Client: My target is an L,D-transpeptidase from Cyanobacteriota: MATKLLLNLKERRVYAYNEDKVLMSFPVAIGKKGWETPTGNFKVTQMIKDPVWQNPWNGKIVPASPKGPIGERWIGFWSDGKNTIGFHGTPTVKSLGTAASHGCVRMRNEDVKVLFEVVTPGLPVIVVAK

The starting minibinder is: DERIDEANRIMTVRPRSTDPNERFREAKRIMERTLRRLGLLPEGKRPRISQALFDTSTGRYSFTFER

Backbone model:
Amino acid sequence: MATKLLLNLKERRVYAYNEDKVLMSFPVAIGKKGWETPTGNFKVTQMIKDPVWQNPWNGKIVPASPKGPIGERWIGFWSDGKNTIGFHGTPTVKSLGTAASHGCVRMRNEDVKVLFEVVTPGLPVIVVAK
Amino acid sequence: DERIDEANRIMTVRPRSTDPNERFREAKRIMERTLRRLGLLPEGKRPRISQALFDTSTGRYSFTFER
Repeated sequence: MATKLLLNLKERRVYAYNEDKVLMSFPVAIGKKGWETPTGNFKVTQMIKDPVWQNPWNGKIVPASPKGPIGERWIGFWSDGKNTIGFHGTPTVKSLGTAASHGCVRMRNEDVKVLFEVVTPGLPVIVVAK
Repeated sequence: DERIDEANRIMTVRPRSTDPNERFREAKRIMERTLRRLGLLPEGKRPRISQALFDTSTGRYSFTFER
């Protein structure tokens, strides 16, 4: 099990640690200019397998799908009420390693599924700019 | 059972209905009632939901709400 996650925005990589040892790391897409992924010390707030997104305005259901906009796993770690940010799957793997999102951290579905198995609610998530 | 993370404005609720449309309406009612009970939603106001995720394995909604 991981004891913390480190999201390095310069590297565009997430690291899962057990104490001082790296268990695994993956390339990610992060928030683009004007929609930067926030830096700081956070904790995992939500964990959902095969998330069903429901439009809060019109109630439209987007079923869970590896080809869907949030993919097969959701690991939330920050919200200010208006925006919610987390790690999630994506079908658009060409964006990984770039700053292309509106703040969320995109991962290959296969990668976020592996990460999900070592993460627990309340796990520290540390986001650094460098 | 309802769970709330006030700092992150997240609430998790479990509706009893299995019908997709009814479960969403029921989940919103549970959330609204819970927020009022906790003093986090003034009387006469409706919560503003910015994200709604449903977990089919647990039957729970996770809502992000605005003040």

Consultant: Every structure and outcome here is a computed prediction, and none comes from an experiment.

Client: For the first trial, should I expect the binder edit N8S to boost binding?

Consultant: No, expect essentially no change. In this binder loop, N8 rests against target T45 and makes a backbone hydrogen bond to target S79. Serine keeps the bond but loses T45, while binder S50 gains a hydrogen bond to the backbone of target K82. The starting design remains the current lead.

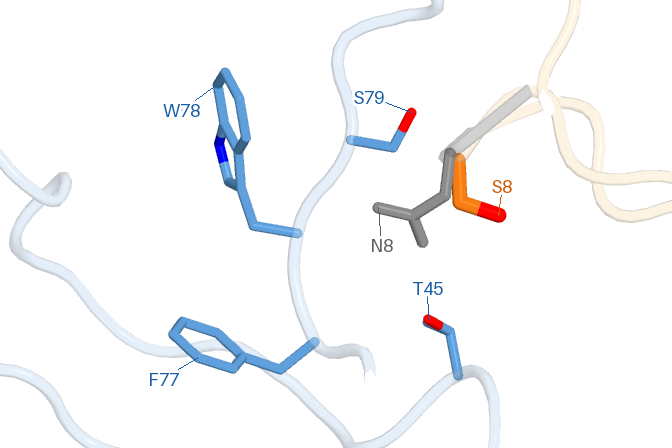
N8S near target T45 and S79, with the old side chain gray, the new one orange and target residues blue. These views use one predicted model apiece and draw its polar contacts as dashes; only those that persist from model to model count as bonds in the text.

Client: Should I expect L53S to leave binding intact, or change it?

Consultant: Change it, much for the worse, by prediction. L53, on the binder's second strand, nestles against target I48, W53 and W74. With serine, the binder cannot be placed reliably. A small polar side chain probably leaves that hydrophobic patch unfilled.

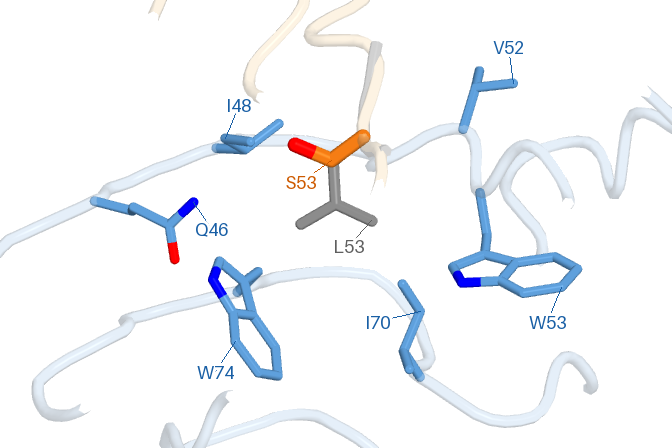
L53S laid onto the earlier pose, near target I48, W53 and W74.

Client: Does F54L leave the target bound more firmly than the current lead does?

Consultant: No, less firmly, in the model. Both residues lie against target V52 and pair with it through a backbone hydrogen bond. The unchanged contacts don't explain the decline, though a flat ring may cover V52 better than leucine.

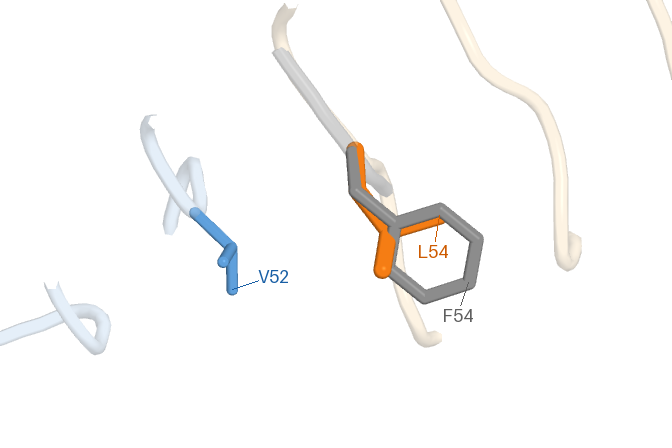
F54L beside target V52.

Client: For Q51M, which way does binding move?

Consultant: Downward: predicted binding deteriorates. Q51, on the second strand, touches target T84, and methionine reaches target W74 as well. The added contact brings no benefit, perhaps because this spot suits a polar amide.

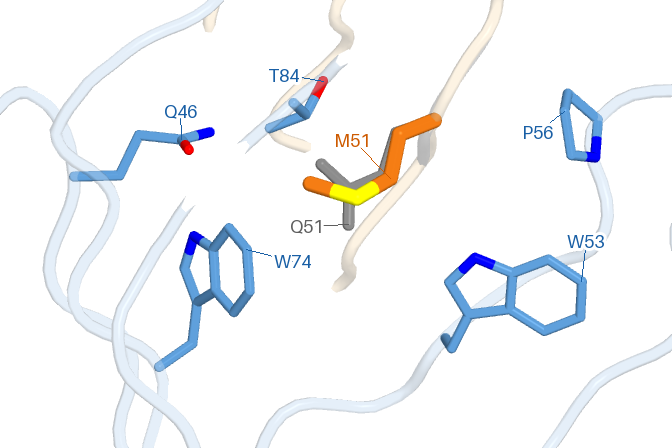
Q51M near target W74 and T84.

Client: Should I expect R9V to boost binding?

Consultant: Yes, a boost is likely. In the binder's loop, R9 touches target G81, while valine meets both G81 and target S79, although binder N8 loses its backbone bond to S79. A compact branched side chain may settle here more readily than a long, flexible, charged one. The R9V design becomes the current lead.

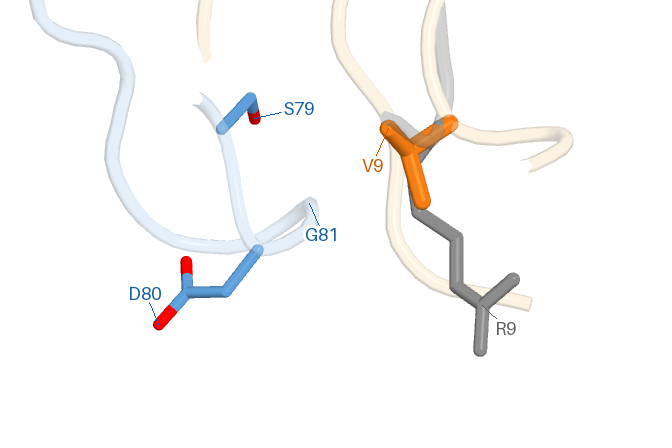
R9V near target S79, D80 and G81.

Client: Does S50T leave binding intact, or change it?

Consultant: Leave it intact, as predicted. In the current lead, second-strand S50 hydrogen-bonds to the backbones of target G81 and K82 and leans on K82. Threonine retains a hydroxyl and loses only the bond to K82, which seems dispensable. S50 stays.

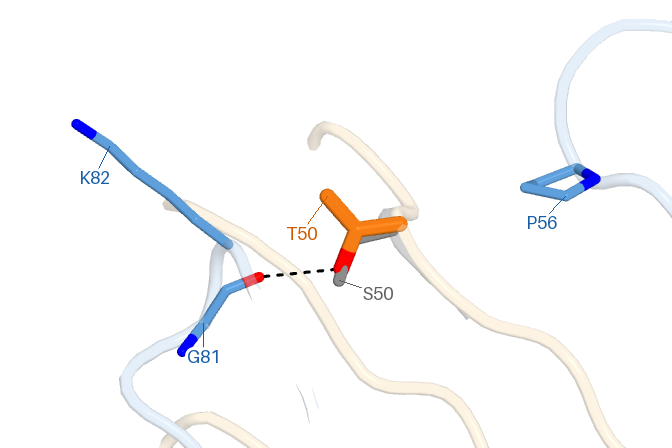
S50T near target G81 and K82.

Client: I'm curious whether V9G holds the target more firmly than the current lead.

Consultant: No, less firmly, the prediction says. Glycine gives up valine's contacts with target S79 and G81 and finds no lasting replacement. Binder N8 regains its bond to S79, but that apparently cannot make up for the missing side chain or a floppier loop.

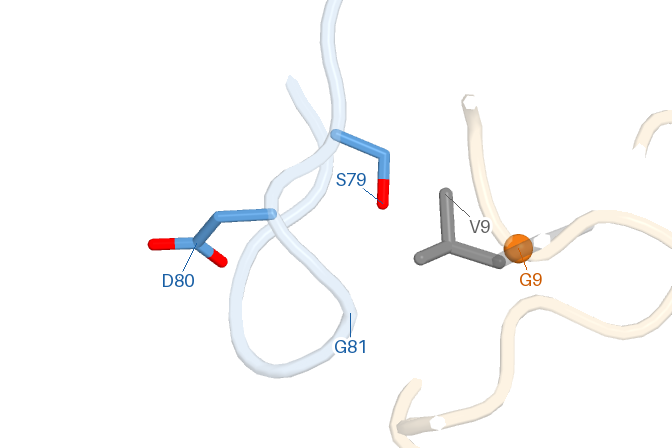
V9G near target S79 and G81.

Client: For F24N, what is the direction of any change?

Consultant: Steeply downward, as computed. F24 extends from the binder's first helix to lie against target Q54 and G59, and the asparagine variant has no dependable docking position. The broad ring probably provides a surface that a short amide cannot, and it may also support the binder's fold.

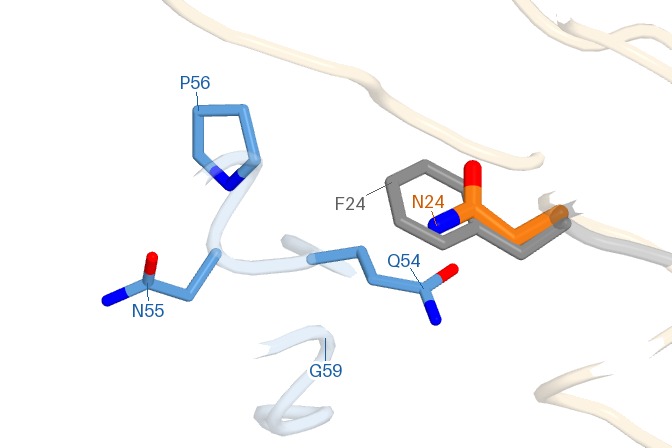
F24N laid onto the earlier pose, near target Q54 and G59.

Client: Should I expect F54Y to boost binding?

Consultant: No, expect about the same. Tyrosine preserves both the backbone pairing and the contact with target V52, and its hydroxyl finds no new partner. Together with the leucine result, this suggests that the aromatic ring matters. F54 stays.

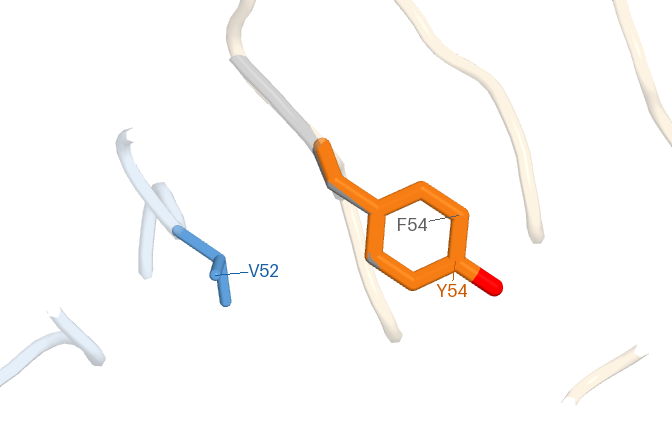
F54Y beside target V52.

Client: With V9 now in place, does F54L leave binding intact, or change it?

Consultant: Change it, with a large predicted loss. Phenylalanine's pairing and contact with target V52 give way to an uncertain binding arrangement. Why leucine costs more this time is unclear, but both backgrounds favor the ring.

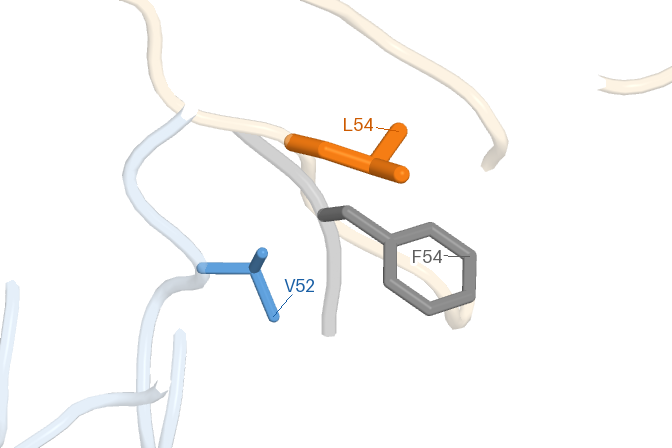
F54L with target V52.

Client: Does D55Q leave the target bound more firmly than the current lead does?

Consultant: Yes, more firmly, in the model. On the second strand, D55 touches only target I48. Glutamine keeps that contact, adds target K49 and hydrogen-bonds to its backbone. The longer side chain probably supplies the reach, and its amide can donate a hydrogen bond, which charged aspartate cannot. The current lead now carries R9V and D55Q.

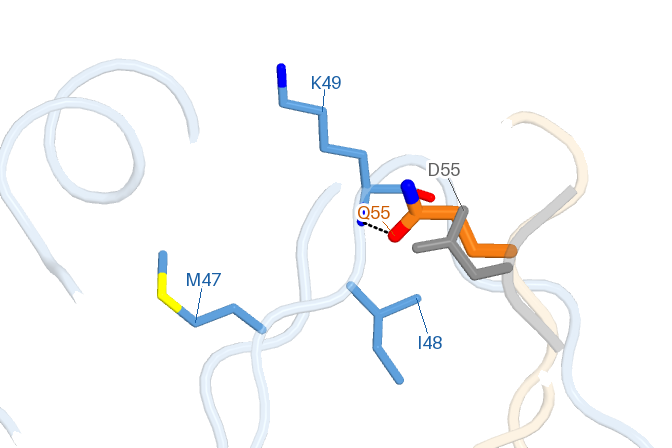
D55Q near target I48 and K49.

Client: For L53W, which way does binding go?

Consultant: Sharply downward, by prediction. Leucine's fit against target I48, W53 and W74 is replaced by no convincing complex. Tryptophan is hydrophobic but probably too bulky. Since serine also fares badly, this patch seems to select for size as well as greasiness.

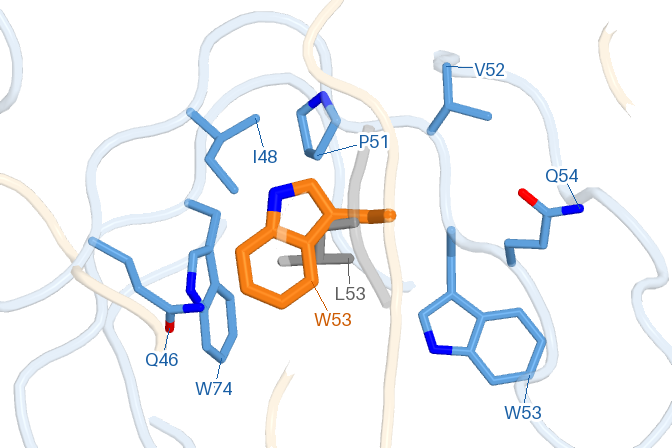
L53W laid onto the earlier pose, near target I48, W53 and W74.

Client: Should I expect Q55Y to boost binding?

Consultant: No, expect a steep decline. Q55 touches target I48 and K49 and bonds to the K49 backbone, whereas tyrosine leaves the binder's placement unresolved. A rigid ring probably cannot follow the path of the slender, flexible amide.

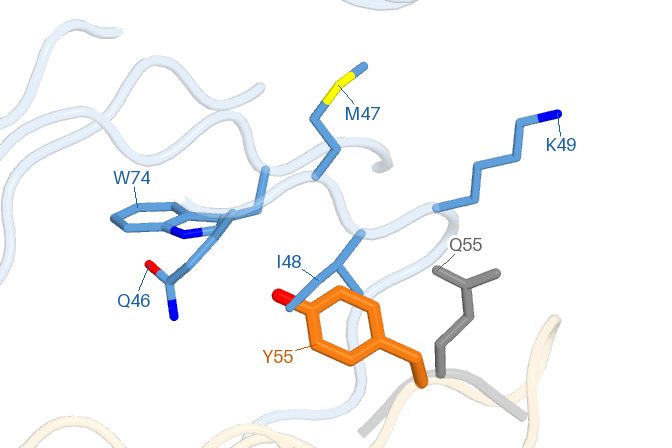
Q55Y laid onto the earlier pose, near target I48 and K49.

Client: Would E66D leave binding intact, or change it?

Consultant: Change it, for the worse, as modelled. E66, on the binder's third strand, meets target G81 and K82, but aspartate reaches only K82. The charge is the same, so the shorter side chain is the likely cause.

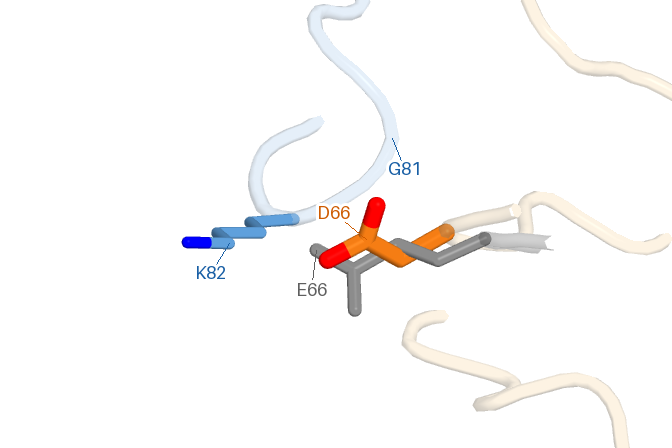
E66D near target G81 and K82.

Client: I'd like to know whether S62H grips the target more firmly than the current lead.

Consultant: No, the predicted grip is far weaker. Third-strand S62 hydrogen-bonds to target Q46, and with histidine no trustworthy arrangement emerges. Histidine can form hydrogen bonds too, so its ring may simply crowd a space suited to a small hydroxyl.

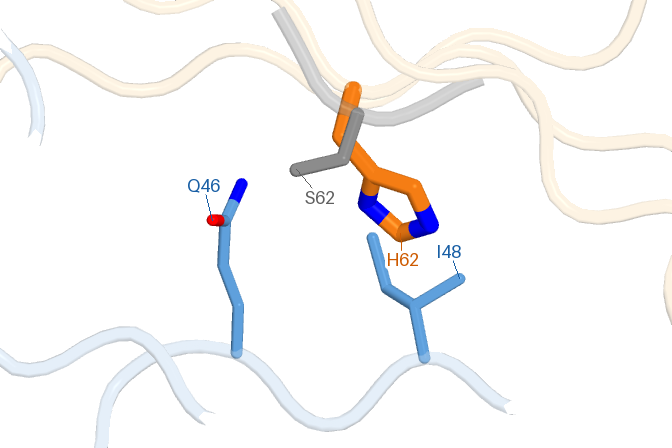
S62H near target Q46 and I48.

Client: With Q55 now present, which way does V9G move binding?

Consultant: Downward: computed binding deteriorates again. Here valine touches only target G81, and glycine has no stable contact. Binder N8 picks up target T45, while binder T64 loses G81. Valine is thus preferred even without touching S79, possibly because it steadies the loop.

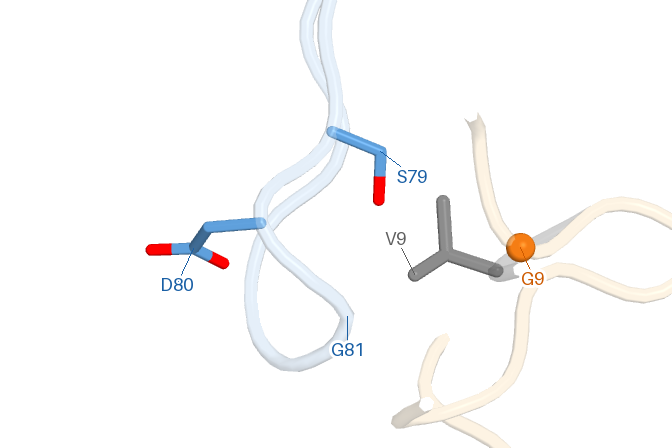
V9G beside target S79, D80 and G81.

Client: Should I expect A52V to boost binding?

Consultant: No, expect a large drop. Second-strand A52 sits against target Q54 and pairs with it backbone to backbone. With valine, the docking becomes unreliable. Its extra methyl groups may push the paired strands apart.

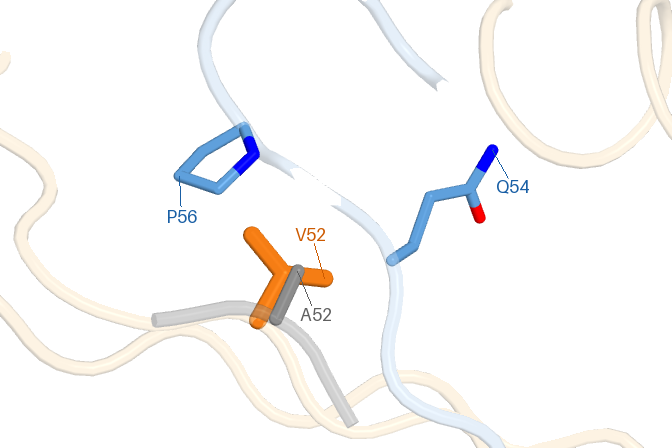
A52V laid onto the earlier pose, near target Q54 and P56.

Client: Which design is best overall?

Consultant: The one carrying R9V and D55Q, which has a confidently modelled interface and is predicted to bind far better than the start: DERIDEANVIMTVRPRSTDPNERFREAKRIMERTLRRLGLLPEGKRPRISQALFQTSTGRYSFTFER

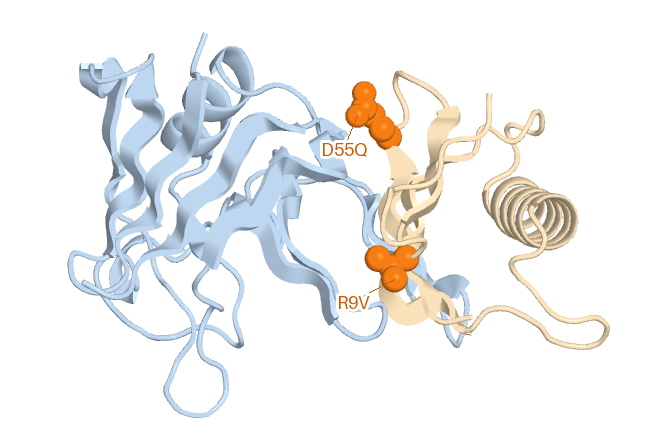
The final complex, with the target pale blue, the binder pale orange and the changed side chains as orange spheres.

Client: What does this target want from a binder?

Consultant: The predictions favor a strand that pairs with target V52 and Q54. Along that binder strand, they favor a small alanine at 52, an aromatic ring at 54 and, between them, a leucine at 53 to fit target I48, W53 and W74. Glutamine is preferred at 51, and also at 55, where it reaches the backbone of target K49. Position 50 accepts serine or threonine.

Around the strand, they favor binder F24 against target Q54 and G59, a small hydroxyl at binder 62 for target Q46, and binder V9 and E66 beside target G81. Binder position 8 tolerates serine.

They disfavor extra bulk at binder 52, 53 and 62, small polar replacements at 24 and 53, methionine at 51, leucine at 54, tyrosine at 55, glycine at 9 and a shorter acid at 66.